Redesigning a minibinder for a Corynebacterium thioesterase-like protein

The target was a fluoroacetyl-CoA-specific thioesterase-like domain-containing protein from Corynebacterium.

Target sequence: MTLNLAENGPIKIGDTFTFEYVVPDNKAVPDLYPESELFSAMPRVFATGFFVGLIEWACMEHLKDSISDDNTISLGVGIDISHDAPATEGATLEVKVEVVGVGKRSVEWKVIVTAGDTVQGAGTHKRALISRQQFVSHANNLASQFGANELKESSK

Starting binder: NEAIARVIDKLLRAYEDGSIESILEVLDELDDNPGLSEEDYFEEIDQYDPKFREFARDFIRTYRASQ

This is the structural model for those sequences.
């Protein structure tokens, strides 16, 4: 079926979604790349890489509530954020996202993350929607070009 | 056919840069031309070099299978 979020879609500019997350003990900077001596030597604050992933997750939860097609996946295709304050294990983060753009196959959100009164970060995130099969095929075509391993996807 | 040419131009771009944006543009163009068959595209695609031909045929087959 043809996907067109810009026409009669369930997602509207101005829609908001709020997501809470308590920082666990396994999302610190050293946990990003344990093989890196530089990362392993860092204090155990919530890593910017996982902070980006948290923003992705909040936007994915918003999409899940609005898109019910199991064969449609979303891909992070843009991220432009600041990570402005540290957080340690046990901090409760609030991710607020607001739809600022809706394309035929894409959504863009404005994002702010807070811990209590402290702004942790802010910016924008964009996700593209595509069939799982089309994306896996594309990834495998590129893997063949790079000499990398193909994705193992069950057709069952 | 102008529709077939547009699809192939977008497939060439996607083949060259591998970007998600280029892939989405191909999908948009295919969606805009539901009356064209795989054979309609393949007749023109088969005039291109073997590597592009393999990419483009696989893309269109995957698209059709997911419809």
């Amino acid at each position: 079926m043809t996907l067109n979020l810009a026409e009669n879609g369930p997602i509207k500019i101005g829609d908001t979604f709020t997501f809470e997350y308590v920082v666990p003990d396994n999302k610190a900077v050293p946990d990003l790349y344990p093989e890196s001596e530089l990362f392993s030597a860092m204090p155990r604050v919530f890593a910017t890489g996982f902070f980006v992933g948290l923003i992705e997750w909040a936007c994915m939860e918003h999409l899940k509530d609005s898109i019910s097609d199991d064969n449609t996946i979303s891909l992070g295709v843009g991220i432009d954020i600041s990570h402005d304050a540290p957080a340690t294990e046990g901090a409760t983060l609030e991710v607020k996202v607001e739809v600022v753009g809706v394309g035929k196959r894409s959504v863009e959100w404005k994002v702010i993350v807070t811990a209590g009164d402290t702004v942790q970060g802010a910016g924008t995130h964009k996700r593209a929607l595509i069939s799982r099969q089309q994306f896996v095929s594309h990834a495998n075509n590129l893997a063949s070009q790079f000499g990398a391993n193909e994705l193992k996807e069950s057709s069952k | 056919n102008e529709a077939i040419a547009r699809v192939i131009d977008k497939l060439l771009r996607a083949y060259e840069d591998g970007s998600i944006e280029s892939i989405l543009e191909v999908l948009d163009e295919l969606d805009d031309n539901p009356g064209l068959s795989e054979e309609d595209y393949f007749e023109e695609i088969d005039q291109y070099d073997p590597k592009f031909r393999e990419f483009a045929r696989d893309f269109i087959r995957t698209y059709r299978a997911s419809q």

Every structure and binding effect described here was predicted by computation, not measured.

Following F55L/S66R, the binder was predicted to hold the target less well than the starting design, the first incumbent. Leu55 settled against target Asn141, which phenylalanine had only grazed, and the long Arg66 reached a salt bridge with target Asp69 and a hydrogen bond with Thr72. Losses elsewhere, including a backbone hydrogen bond between binder Tyr63 and target Gln134, may have offset those gains.

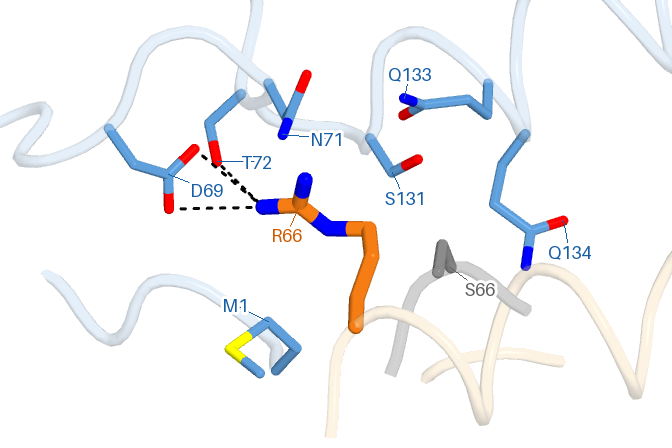
S66R near target Asp69, Asn71, Thr72 and Ser131, with the old side chain gray, the new one orange and target residues blue. In every panel, a dashed line is a polar contact in that particular model; a bond that most other predictions lack is treated as absent in the text.

With S22D/S66N in place, predicted binding stayed about the same. Position 22 made no lasting target contact either way. Asn66 added a hydrogen bond to target Ser131, while binder Asp28 stopped resting against target Lys104.

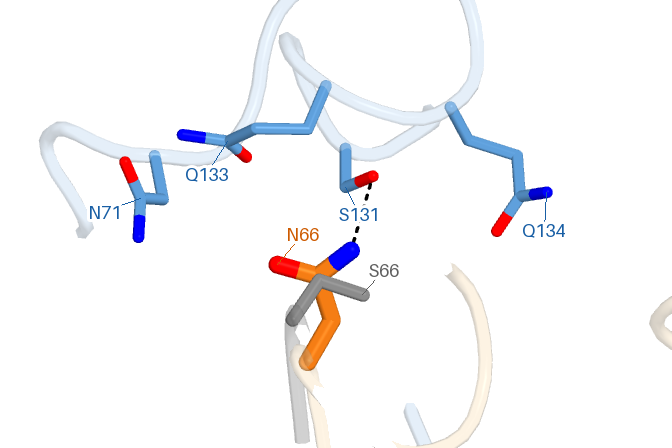
S66N beside target Asn71 and Ser131.

Computationally, the binder carrying D28W/Y63S bound far worse than the incumbent, and it could not be placed reliably on the target. Asp28 had paired with the target's positively charged Lys104 and Arg105, which tryptophan cannot do, and serine removed the ring of Tyr63. Either could have been responsible.

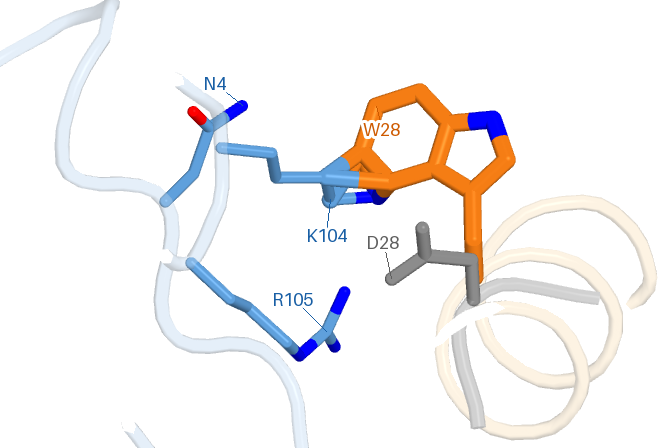
D28W with target Lys104 and Arg105.

Versus the incumbent, F42E/T62E was predicted to bind worse. Position 42 stayed off the interface, though replacing phenylalanine with a charge might have unsettled the fold. Glu62 only brushed target Gln133 and Gln134, where threonine had fitted closely, and binder Asp58 lost its hydrogen bond to target Ser137.

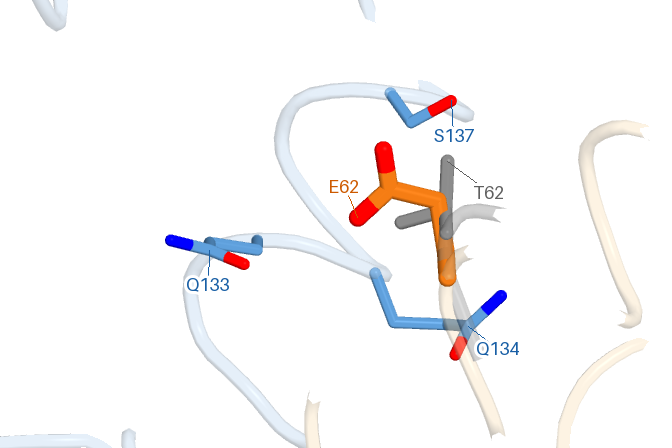
T62E near target Gln133, Gln134 and Ser137.

The binder bearing L27A/F55Q was expected to engage the target less tightly, and its binding position was uncertain. Leu27, in the second helix, had lain against target Arg105, Ile130 and Gln134. Alanine was probably too small for that space, although the loss of the ring at 55 may also have mattered.

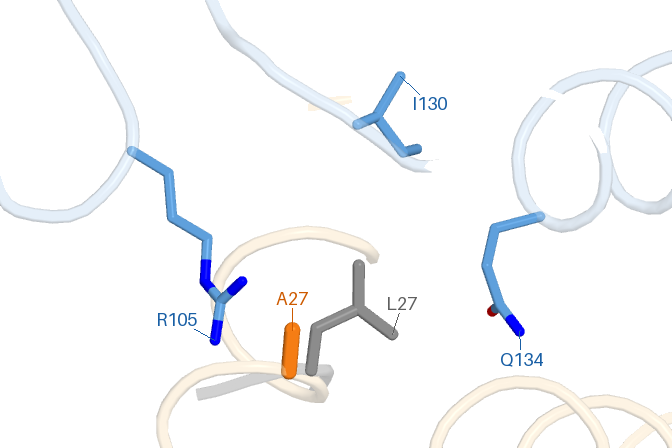
L27A with target Arg105, Ile130 and Gln134.

Modeling suggested that, upon I23V/F55Y, the binder gained affinity, making this the new incumbent. Val23 kept isoleucine's contact with target His138. Tyr55, in the fourth helix, leaned on target Asn141 and hydrogen-bonded to His138, while binder Asp28 lost its salt bridge to target Lys104. The added hydroxyl plausibly helped, but neither substitution was tested alone.

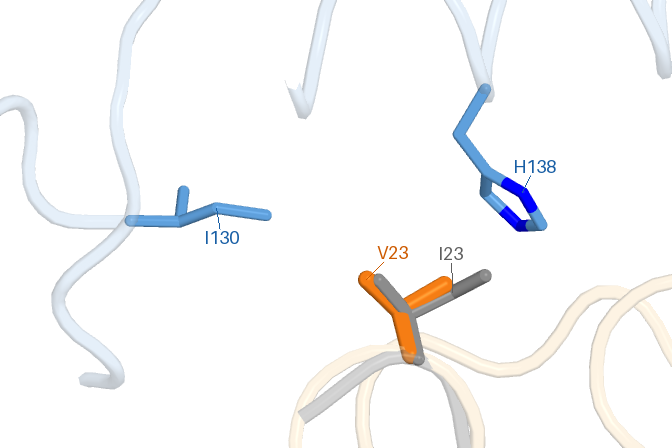
I23V beside target Ile130 and His138.

After D28N/D32G, the target was predicted to be bound about as well as before. Asn28 traded a salt bridge to target Arg105 for a hydrogen bond, and Gly32 gave up the salt bridge to target Lys104. These two charges therefore looked dispensable, perhaps because binder Asp31 remained nearby.

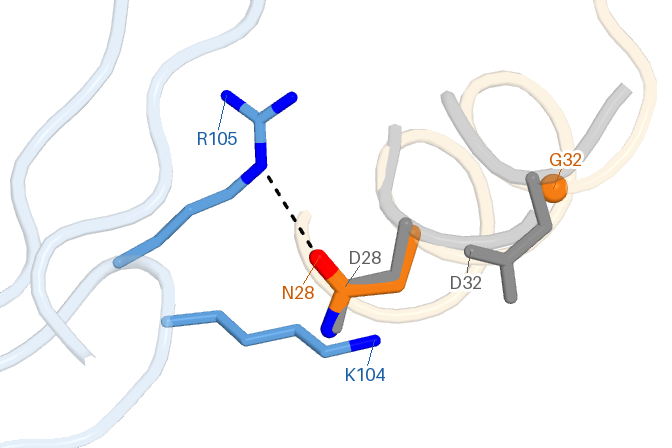
D28N/D32G facing target Lys104 and Arg105.

Once A14L/G18A was introduced, the modeled binder held on more loosely. Leu14, like alanine, only skimmed target His138. Ala18, in the loop after the first helix, kept the backbone hydrogen bond to His138 and added contact with target Leu142. However, binder Tyr55 lost its bond to His138, suggesting that extra bulk disturbed this corner.

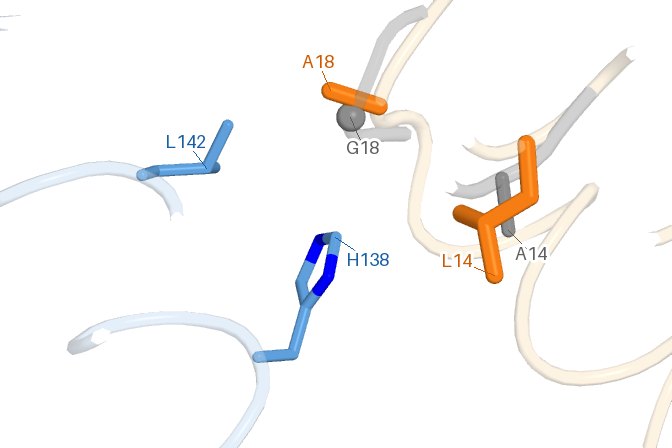
G18A and A14L near target His138 and Leu142.

In the calculations, L27I/Q67F compared unfavorably with the incumbent. Ile27 kept target Arg105 and Ile130 and gained Thr2, but lost Gln134. At the binder's tip, Phe67 lay against target Met1 and Thr2 without glutamine's hydrogen bond to Thr2. Branching at 27 or the lost polar group could explain the drop.

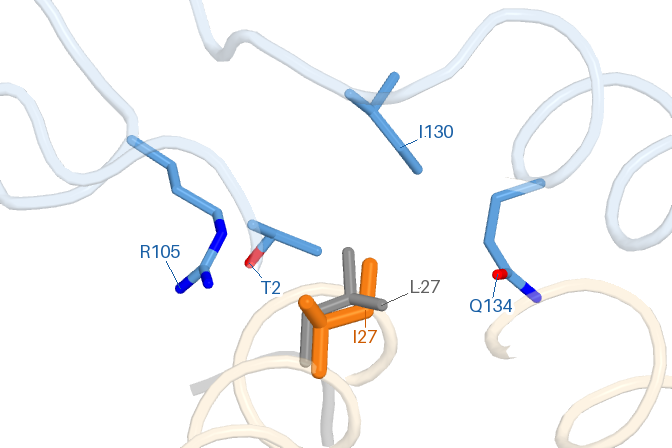
L27I among target Thr2, Arg105, Ile130 and Gln134.

Against the incumbent, E21L/S66E was predicted to bind better, and it was carried forward. Neither residue at 21 made sustained target contact. Glu66 hydrogen-bonded to target Ser131, which serine had scarcely reached. Asn66 had bonded there too without an overall gain, so glutamate's charge or reach, or an indirect effect of Leu21, may have contributed.

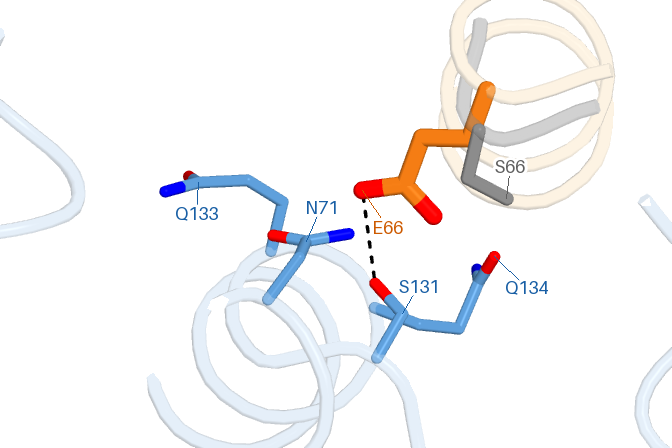
S66E beside target Asn71 and Ser131.

The A14N/Q67L variant was modeled as engaging the target less tightly. Asn14 stayed marginal to target His138, and Leu67 merely grazed target Met1. Binder Tyr55 lost both its packing and its hydrogen bond with His138. That bond had now vanished with both larger residues tried at 14, hinting at limited room.

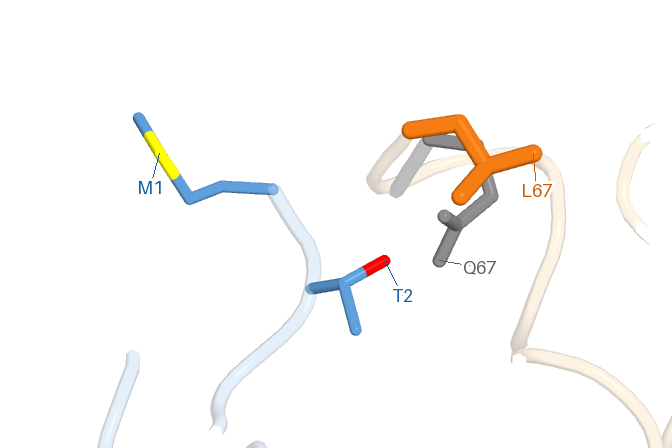
Q67L near target Met1 and Thr2.

Modeling indicated that S19L/L24I cost affinity. Leu19, like serine, made little contact with target His138. Ile24 kept target Arg105 but exchanged Ile130 for Ala128, so leucine's shape may have suited this spot better.

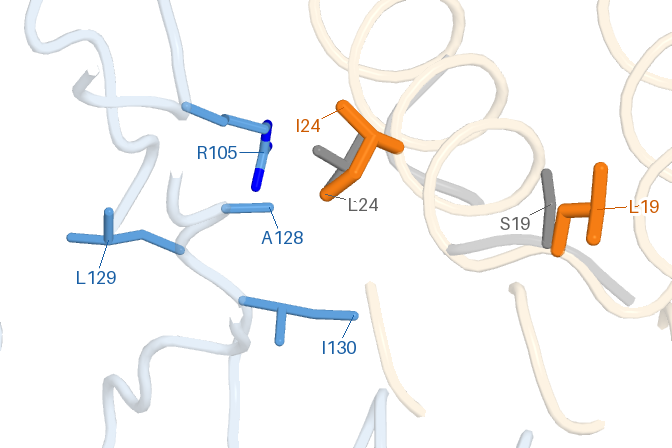
L24I and S19L, with target Arg105, Ala128 and Ile130.

Following Y15N/I20L, predicted binding fell below the incumbent's. Asn15 gained a hydrogen bond to target Asn141, but binder Tyr55 no longer rested on target His138. Ile20 had covered a hydrophobic patch of target Leu75, Val77 and Phe135, whereas Leu20 held only Leu75. The poorer coverage was a likely cost.

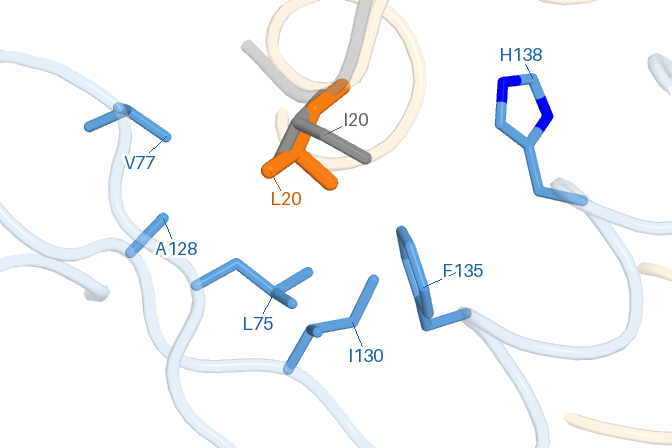
I20L with target Leu75, Val77 and Phe135.

With D32A/T62E installed, the binder was predicted to grip more loosely. Ala32 gave up only a faint contact with target Lys104. Glu62 kept its contacts with target Gln133 and Gln134 this time, but binder Asp58 again lost target Ser137. Since removing Asp32 had been tolerated earlier, glutamate at 62 was the stronger suspect.

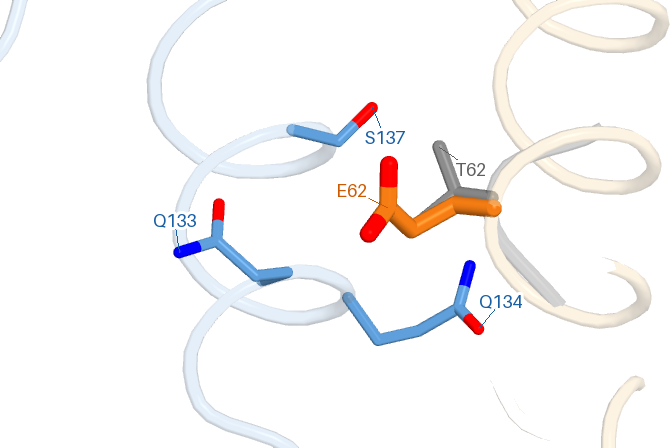
T62E beside target Gln133, Gln134 and Ser137.

Computationally, L24F/Q67I bound less well than the incumbent. Phe24 added target Ala128 and Leu129 to leucine's contacts, yet binder Ile20 slipped off target Val77, perhaps displaced by the ring. Ile67 hardly reached target Met1.

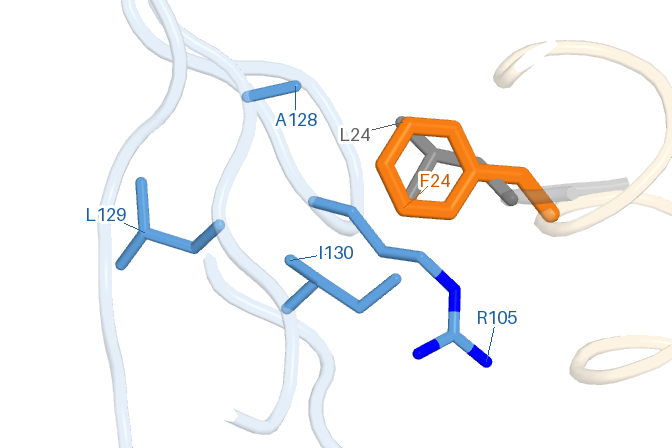
L24F against target Arg105, Ala128, Leu129 and Ile130.

Relative to the incumbent, D31T/Y63T was predicted to bind far worse, with no dependable placement on the target. Asp31 had formed salt bridges with target Lys104 and Arg105, which neutral threonine could not replace. Tyr63 had shared a backbone hydrogen bond with target Gln134. Both variants that shrank Tyr63 fared this badly, but both also removed an acid, leaving the cause unresolved.

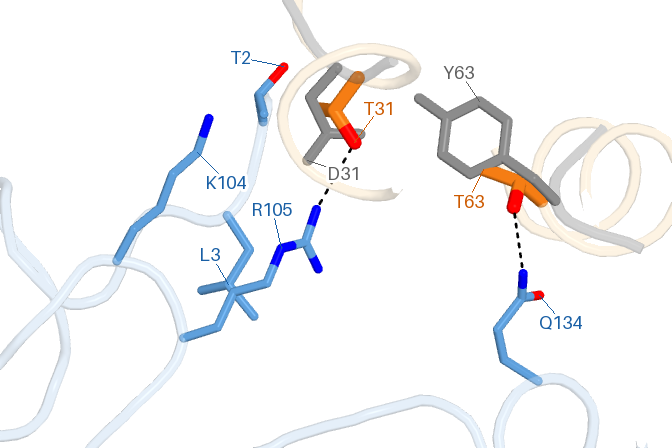
D31T/Y63T with target Lys104, Arg105 and Gln134.

The binder bearing D58E/T62I was predicted to engage the target more tightly and became the incumbent. Glu58 gave up the hydrogen bond to target Ser137, and the bond between binder Tyr63 and target Gln134 also went. Ile62 kept target Gln133 and Gln134, and binder Tyr15 settled onto target Asn141. Isoleucine's larger nonpolar surface may have suited the glutamines' carbon stems, outweighing the lost bonds.

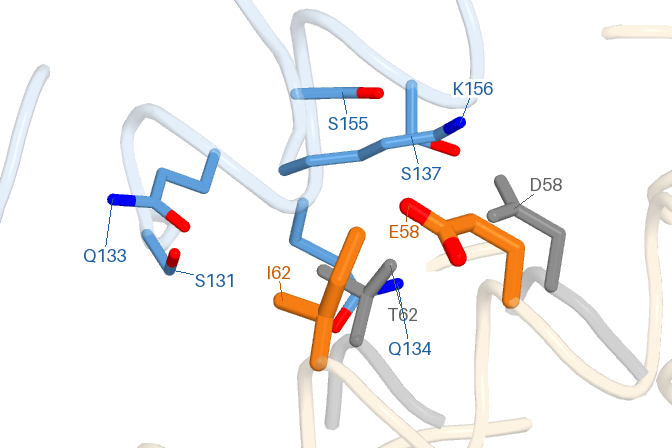
T62I and D58E near target Gln133, Gln134 and Ser137.

Modeling suggested that, upon L27F/F59I, the binder lost a great deal of affinity. Phe27 kept only target Gln134, leaving Arg105 and Ile130, while Ile59 lost phenylalanine's packing and backbone hydrogen bond with Gln134. Binder Gly18 and Ile20 also lost target His138 and Leu75, respectively. Some new contacts appeared, suggesting that the binder had shifted into a poorer fit.

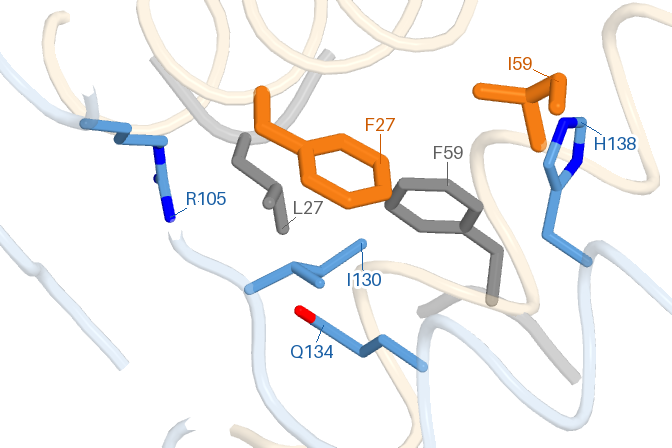
L27F/F59I among target Arg105, Ile130, Gln134 and His138.

Following Y55T/E58D, predicted binding was far weaker. Thr55 hydrogen-bonded to target Asn141 but lost His138 entirely, and binder Tyr15 came away from Asn141. Asp58, like glutamate, only brushed target Ser137. Aspartate had been present in earlier incumbents, so losing tyrosine's ring and reach was the likelier cause.

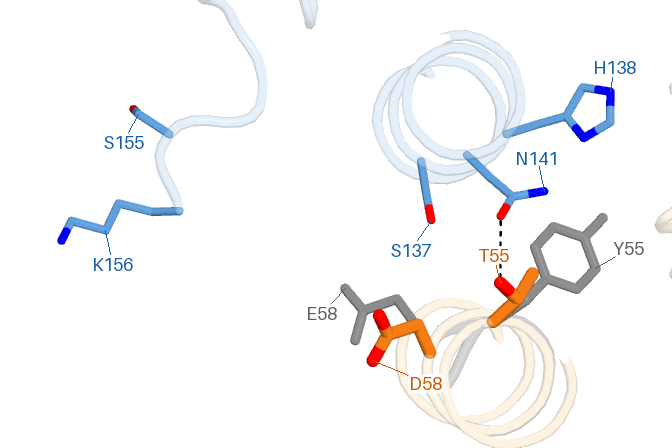
Y55T/E58D near target Ser137, His138 and Asn141.

The best design overall combined I23V/F55Y, E21L/S66E and D58E/T62I. It was predicted to bind far better than the start, with a confidently modeled interface.

Final binder: NEAIARVIDKLLRAYEDGSILSVLEVLDELDDNPGLSEEDYFEEIDQYDPKFREYAREFIRIYRAEQ

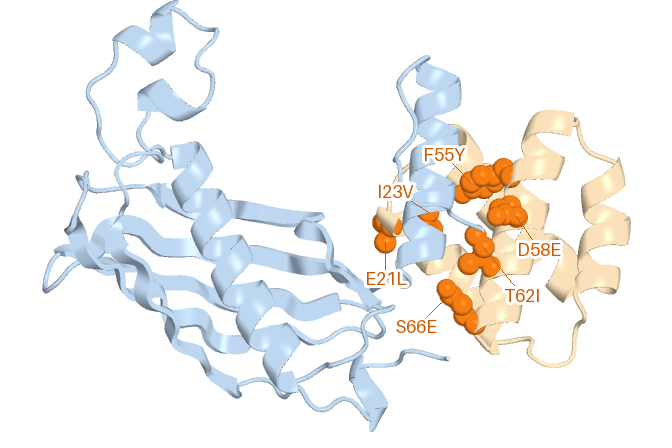
The final complex, with the target pale blue, the binder pale orange and side chains that differ from the start as orange spheres.

The predictions favored precisely shaped hydrophobic residues on the binder's second helix: Ile20 on target Leu75, Val77 and Phe135, Leu24 against Arg105, and Leu27 among Arg105, Ile130 and Gln134. Along the target helix, they favored binder Phe59 and nonpolar Ile62 at Gln133 and Gln134, with Tyr55 spanning His138 and Asn141. Binder Tyr15, Gly18 and Val23 completed that region.

At the edges, the predictions supported keeping an acid at binder position 31 for target Lys104 and Arg105, while those at 28 and 32 were negotiable. They also favored keeping Tyr63, with polar Glu66 toward target Asn71 and Ser131 and Gln67 toward Met1 and Thr2. Because substitutions came in pairs, these preferences remained inferences. The changes to avoid were reshaping residues 20, 24 or 27, enlarging 14 or 18, shrinking the aromatics at 55, 59 or 63, and placing glutamate at 62 or a hydrophobic residue at 67.